Target, a DUF4145 domain-containing protein from Streptomyces: MKQLDIARRRAQPNRLIEVRHVALGLRDDLVAGWVESVVELVHADTYSDYLEMADGLLAKGYKDAAAVITGTSLEVHVRALCVKSGVATAVAGKPKKADTMNADLKKAGVYDGLQQKQVTAWMDLRNKAAHGNYGDYDEHQVRLFIDGVQAFLMKYPA

Starting design, a 64-residue minibinder: MSEKEEKRARAEAVMKLVARQAKKFDKRMEELEKEGISEREQFLLRKDFGDMVEVILDEVERQL

This is the structural model for those sequences.
């Protein structure tokens, strides 16, 4: 665990290369097995990549990763809404935190205070998952989280 | 299929999903780089994706 954590941190600039090598190894092991259809790959291009991954993870029994990834998709979208709306995404050379961008979008009138509270509650669920508080939520809450964020993205397109 | 075989099959399915998403991420990063995103934005997007993959791998390990 500690050595893996250190390697992950030290290798951040090239993590995608490491993931590809692991994934290619598993792909080779799966060559004799089952393969997804081309139709599903085409449909994947019509959805947010992050929410598609979260949905697949939840379906395979990985609620904690699904929660973190859903919250990441939400933060990316909130940042995109800021750009579209002329709201700054950085302060003093640092990226704004999700809570700050959420408040700024409400202040700018992109959405109302009820929506701001909902976004805050969604980010709190992601934070529980990110901090290892896995018992503080269940698969049903994560299902609602994914579905709610999907609806939010459609209602407030960037 | 035994419980151990089913858990491995789920882990393998997740790693295939991750591989597909990594390819999509690389394509999106190429597009954003052509649009001139800052070096800081590139770093943050790559860090966010990498952190997401690590969360997935950690849970896969916990369940195996």
């Amino acid at each position: 665990m500690k050595q893996l954590d250190i390697a992950r941190r030290r290798a951040q600039p090239n993590r995608l290369i490491e993931v590809r090598h692991v994934a290619l190894g598993l792909r080779d092991d799966l060559v004799a097995g089952w393969v997804e259809s081309v139709v599903e790959l085409v449909h994947a291009d019509t959805y947010s990549d992050y929410l598609e991954m979260a949905d697949g993870l939840l379906a395979k029994g990985y609620k904690d990763a699904a929660a973190v990834i859903t919250g990441t998709s939400l933060e990316v979208h909130v940042r995109a809404l800021c750009v579209k709306s002329g709201v700054a995404t950085a302060v003093a050379g640092k990226p704004k935190k999700a809570d700050t961008m959420n408040a700024d979008l409400k202040k700018a009138g992109v959405y109302d205070g009820l929506q701001q509270k909902q976004v805050t509650a969604w980010m709190d669920l992601r934070n529980k998952a990110a901090h290892g508080n896995y018992g503080d939520y269940d698969e049903h809450q994560v299902r609602l989280f994914i579905d709610g964020v999907q609806a939010f993205l459609m209602k407030y397109p960037a | 299929m035994s419980e151990k075989e089913e858990k491995r099959a789920r882990a393998e399915a997740v790693m295939k999903l991750v591989a597909r998403q990594a390819k999509k991420f690389d394509k999106r990063m190429e597009e954003l780089e052509k649009e001139g995103i800052s070096e800081r934005e590139q770093f943050l997007l790559r860090k966010d994706f990498g952190d997401m993959v690590e969360v997935i791998l950690d849970e896969v390990e916990r369940q195996l």

The site was mostly helical. The binder's two helices lay across a largely hydrophobic patch of the target formed by Tyr50, Met53, Leu57, Ala65, Val68 and Ile69. The target's Asp49 and Glu52 bordered one side, and its Lys60, Tyr62 and Asp64 another. All structures and binding effects here were computed, not measured, and may be mistaken.

The first variant, Phe49→Leu, replaced a ring in the binder's second helix that rested on target Tyr50. Predicted binding was weaker than for the starting design. The binder shifted and leucine only grazed the tyrosine, suggesting that the broader aromatic surface mattered.

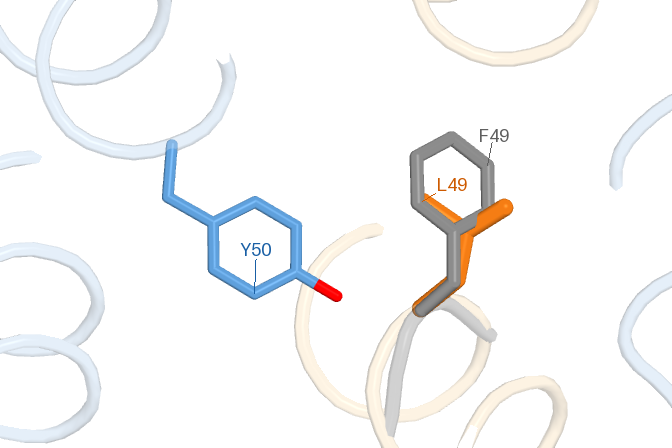
Phe49→Leu beside target Tyr50, with the old side chain in gray, the new one in orange and the target in blue. Only one of the repeated predictions is pictured each time, with dashes for its possible hydrogen bonds; some don't hold up in repeat predictions, and the text doesn't count them.

Arg62→Lys changed a residue that formed a salt bridge with target Asp64 and both hydrogen-bonded to and lay against target Tyr134. The variant scored far below the starting design, and no reliable complex emerged. Lysine keeps the charge, but probably could not serve both partners as arginine's flat, branched tip did.

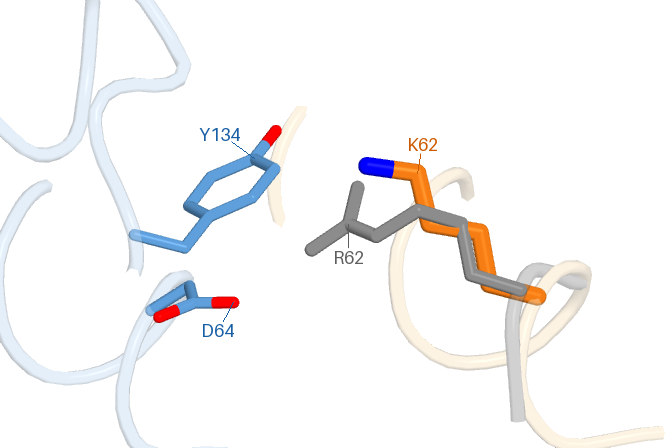
Arg62→Lys with target Asp64 and Tyr134.

In the first helix, Lys7→Pro + Arg10→Tyr altered a lysine that brushed target Tyr62 and an arginine hydrogen-bonded to the backbone of target Lys60. The pair was predicted to bind much worse, with no dependable placement. Proline may have disrupted the helix, or tyrosine may have lost the hydrogen bond.

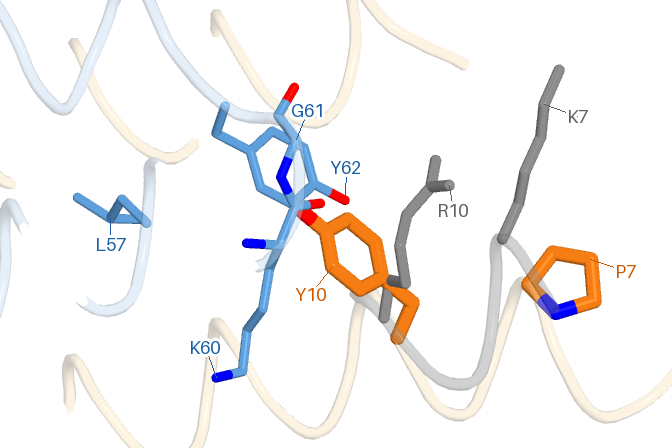
Lys7→Pro + Arg10→Tyr near target Leu57, Lys60, Gly61 and Tyr62.

Arg28→Gln replaced a first-helix residue with no stable hold on the target. It was predicted to weaken binding. Glutamine only skimmed target Thr46 and Asp49; a positive charge may have been useful near this acidic stretch even without a fixed partner.

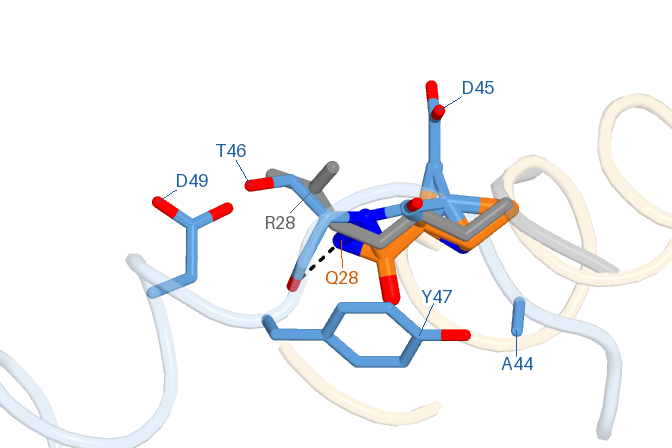
Arg28→Gln near target Asp45, Thr46 and Asp49.

Asp48→Gln changed a second-helix residue that also lacked a steady contact. The variant was predicted to bind more tightly and became the best design so far. In a shifted pose, glutamine lay against target Tyr50 and hydrogen-bonded to it, probably helped by its greater length and lack of charge.

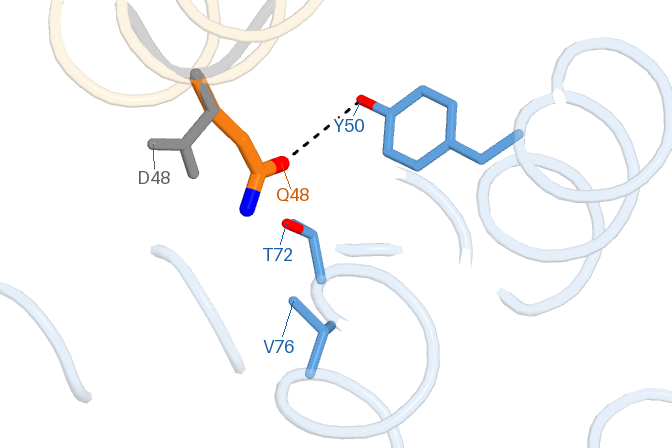
Asp48→Gln with target Tyr50, Thr72 and Val76.

With Gln48 in place, Glu54→Gln neutralized a second-helix residue that paired with target Arg20. This scored below the best design so far. Glutamine found no lasting partner, so the lost salt bridge was the likely cost.

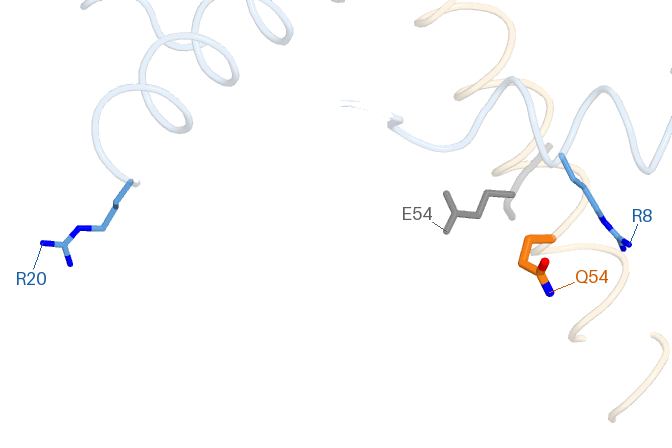
Glu54→Gln with target Arg8 and Arg20.

Leu17→His altered a first-helix side chain that sat against target Gly56 and Leu57. Predicted binding was far weaker, and the binder could not be placed with confidence. Glycine leaves room for a neighbor to approach closely, and a rigid, polar ring probably suited that surface less well than leucine.

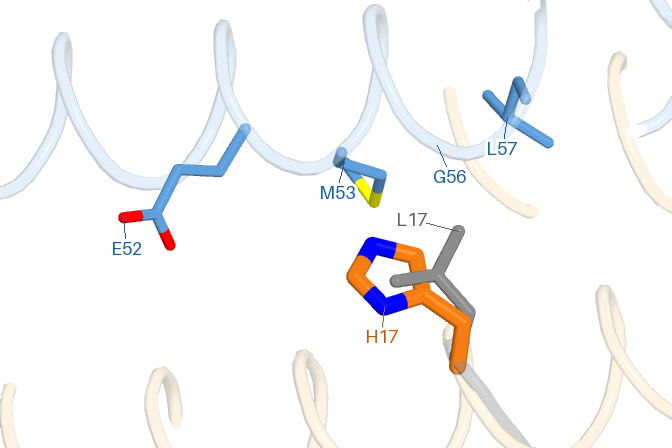
Leu17→His near target Met53, Gly56 and Leu57.

Next came Met15→Leu + Arg28→Lys + Gln48→Pro. Met15 had no steady contact, Arg28 now touched target Asp45 and formed a salt bridge with target Asp49, and Gln48 held target Tyr50. The combination was predicted to bind much more weakly. Leu15 stayed free and Lys28 paired with both aspartates, but Pro48 lost the hydrogen bond. Proline within a helix was the likeliest cause, though it was not tested alone.

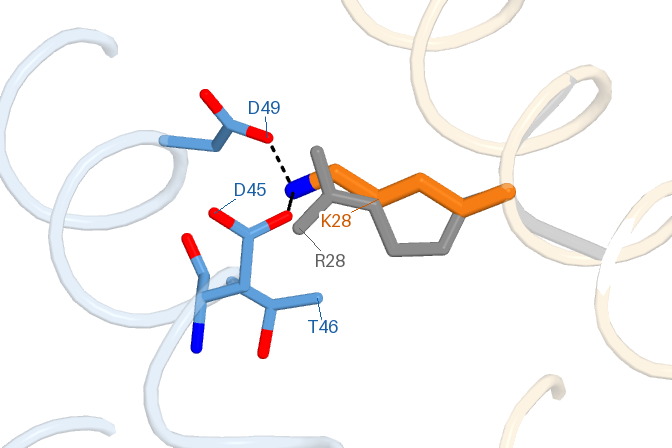
Arg28→Lys with target Asp45, Thr46 and Asp49.

Arg8→Leu + Met52→Leu combined a first-helix position lacking stable contacts with a second-helix methionine that touched target Tyr50, Met53 and Ile69. Predicted binding was stronger, and both substitutions were carried forward. Leu8 made no steady contact, while Leu52 kept Tyr50 and Ile69 and traded Met53 for target Thr72. A branched side chain may have fitted this patch better, but the two effects could not be separated.

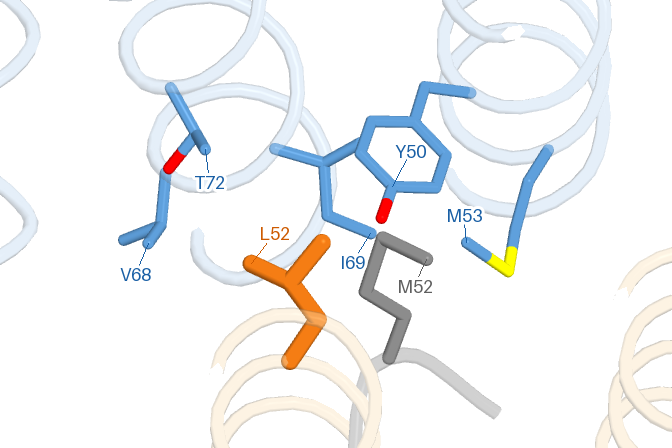
Met52→Leu among target Tyr50, Met53, Val68, Ile69 and Thr72.

Glu41→Gln removed a second-helix charge that just reached target Glu40. The variant scored about level with the best design so far and was not kept. Glutamine settled against target Leu41, but binder Phe43 lost its contact with target Leu30, so gains and losses may have canceled.

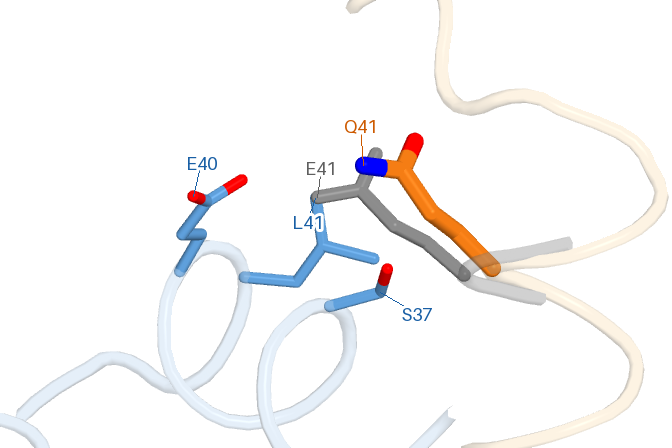
Glu41→Gln near target Ser37, Glu40 and Leu41.

Leu17→His + Glu41→Gln revisited the leucine on target Gly56 and Leu57 and the glutamate near target Glu40. Together they were predicted to weaken binding sharply. His17 lost the leucine's contacts and only grazed target Met53, while Gln41 brushed target Leu41. The earlier single substitutions pointed to histidine as the cause.

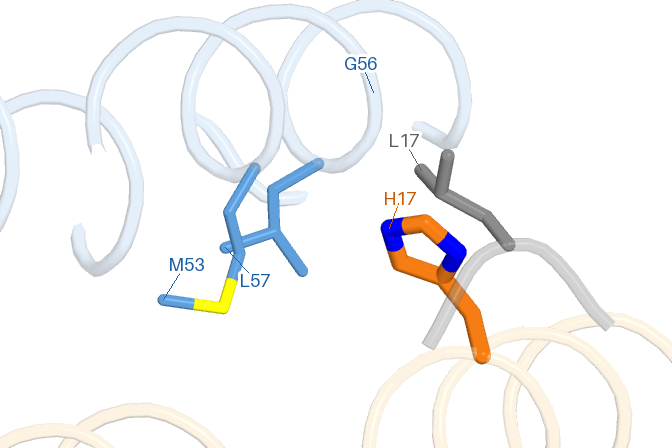
Leu17→His with target Met53, Gly56 and Leu57.

In Arg10→Tyr + Leu57→Ile, the arginine had bonded to the backbone of target Lys60 and touched target Tyr62, while the second-helix leucine had rested on target Val19. The variant scored far below the best design so far and gave no trustworthy pose. Tyr10 had now appeared in two large setbacks, but always with another substitution, so isoleucine's different branching could also have contributed.

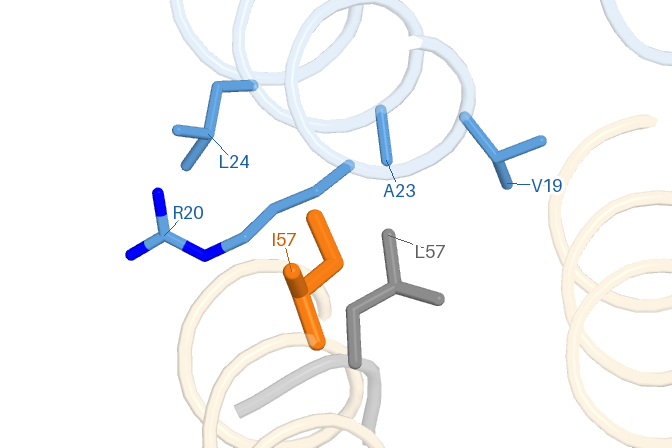
Leu57→Ile near target Val19, Arg20, Ala23 and Leu24.

Val14→Ala + Gly50→Ala + Val60→Ile resized residues on both helices. Val14 had touched target Leu57, Lys60 and Tyr62, Gly50 had no steady partner, and Val60 had touched target Leu16 and Tyr62. The variant was predicted to bind better and became the best design so far. Ala14 and Ile60 each retained only Tyr62, Ala50 reached target Leu26, and binder Glu61 and Leu64 gained target Leu4. Shrinking one residue while enlarging another may have improved the fit around Tyr62, and alanine favors a helix more than glycine does, but no single substitution could be credited.

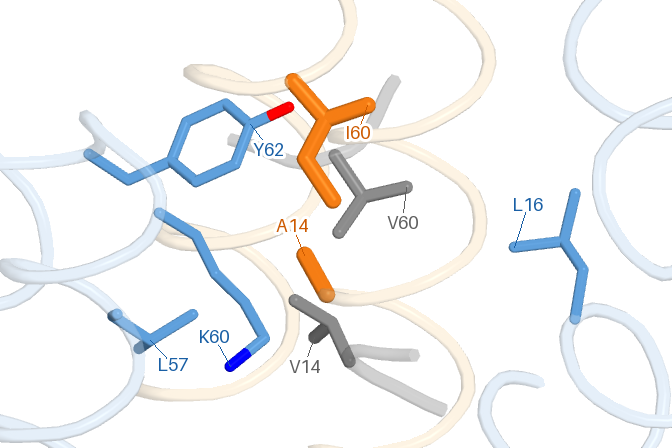
Val14→Ala + Val60→Ile with target Leu16, Leu57, Lys60 and Tyr62.

Glu12→Gln changed a first-helix residue lying against target Gln12. Predicted binding was essentially unchanged, and the substitution was dropped. That contact disappeared, as did those with target Leu4, suggesting that these contributed little.

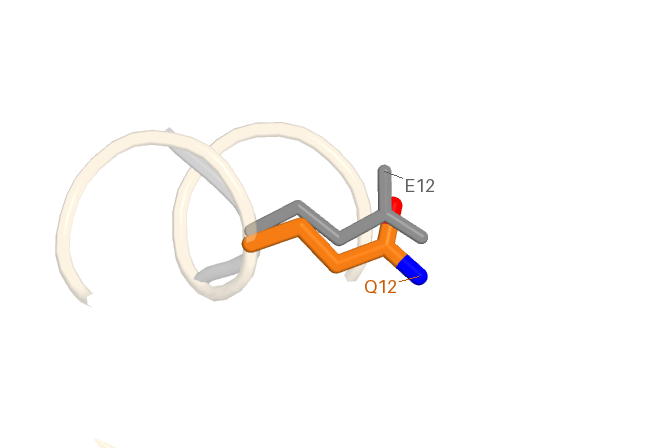
Glu12→Gln, with no target residue close enough to be drawn.

Gln21→His replaced a first-helix residue resting on target Met53. It was predicted to bind about equally well and was not adopted. Histidine kept Met53, touched target Glu52 and hydrogen-bonded to target Asp49. Binder Arg40 lost target Trp34, but the contacts did not clearly explain why the new bond brought no gain.

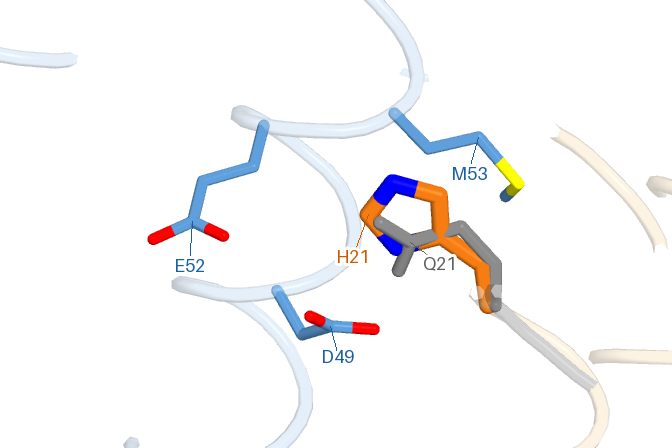
Gln21→His with target Asp49, Glu52 and Met53.

Leu17→Lys + Arg28→Ser changed the leucine on target Gly56 and Leu57 and the arginine now paired with both target Asp45 and Asp49. The variant was predicted to bind far worse, and no convincing complex formed. Either substitution could have been responsible: lysine brought charge to a nonpolar surface, and serine could not form the salt bridges.

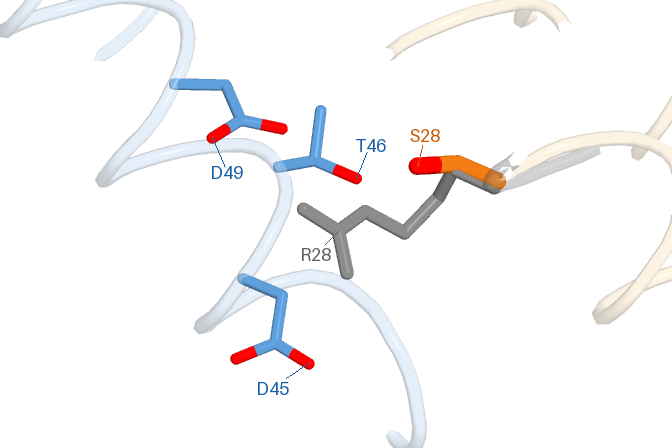
Arg28→Ser near target Asp45, Thr46 and Asp49.

Glu12→Pro returned to the residue against target Gln12. Predicted binding was much weaker, with no credible pose. Since glutamine had been tolerated here, the likely problem was the backbone: proline lacks the amide hydrogen that a helix uses for its internal bonds.

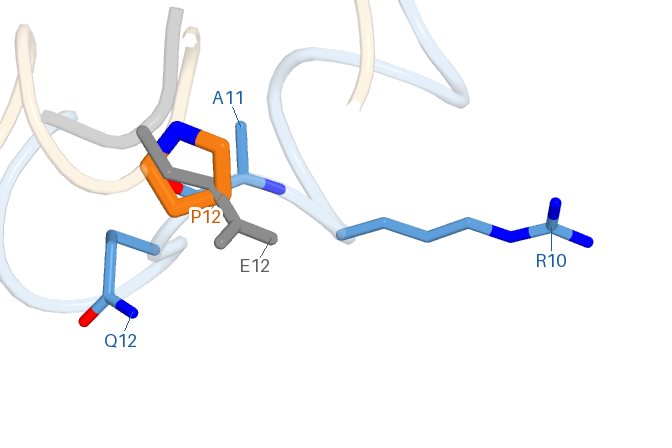
Glu12→Pro near target Arg10, Ala11 and Gln12.

Arg10→Leu + Leu17→Trp + Arg28→Asn changed the residues contacting the target's Lys60 backbone, its Gly56 and Leu57, and its Asp45 and Asp49, respectively. This scored far below the best design so far, and the binder's position was uncertain. Leucine could not supply the hydrogen bond, tryptophan may have been too bulky, and asparagine lacked the charge; their separate effects were unknown.

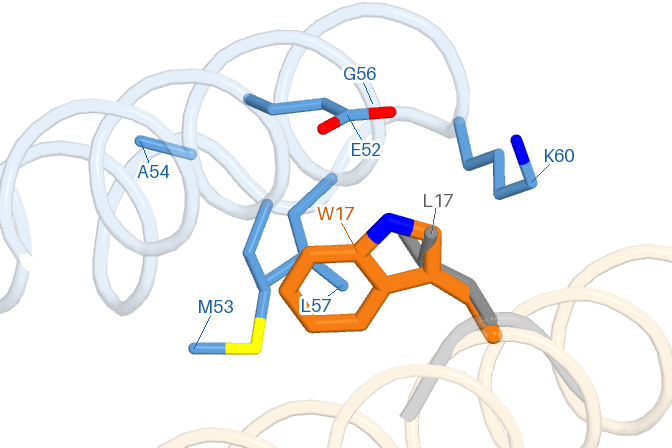
Leu17→Trp near target Met53, Gly56, Leu57 and Lys60.

The best design overall carried Arg8→Leu + Val14→Ala + Asp48→Gln + Gly50→Ala + Met52→Leu + Val60→Ile. It was predicted to bind far better than the starting design, with a confidently modelled interface.

Final design: MSEKEEKLARAEAAMKLVARQAKKFDKRMEELEKEGISEREQFLLRKQFADLVEVILDEIERQL

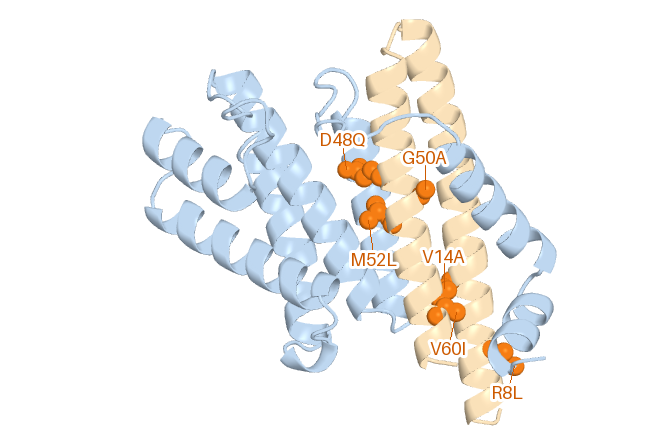
The final complex, with the target in pale blue, the binder in pale orange and the side chains that differ from the start as orange spheres.

The predictions favored a closely fitted hydrophobic center: binder Leu17 on target Gly56 and Leu57, an aromatic residue at binder position 49 on target Tyr50, and a neutral glutamine at position 48 hydrogen-bonding to that tyrosine. Binder Leu52 against target Ile69, Ala50 against target Leu26, and Ala14 and Ile60 around target Tyr62 were favored too, though only within combinations.

Around that center, the predictions favored arginine at binder position 62 for target Asp64 and Tyr134, a positive charge at 28 for target Asp45 and Asp49, and probably Arg10 for the backbone of target Lys60. Glutamate was preferred at binder position 54, although its salt bridge to target Arg20 was not seen in the final model. Binder positions 12, 21 and 41 each tolerated another polar residue without benefit. The changes to avoid were proline within the helices, histidine and probably other polar or bulky residues at 17, and even the seemingly mild exchange of Arg62 for lysine.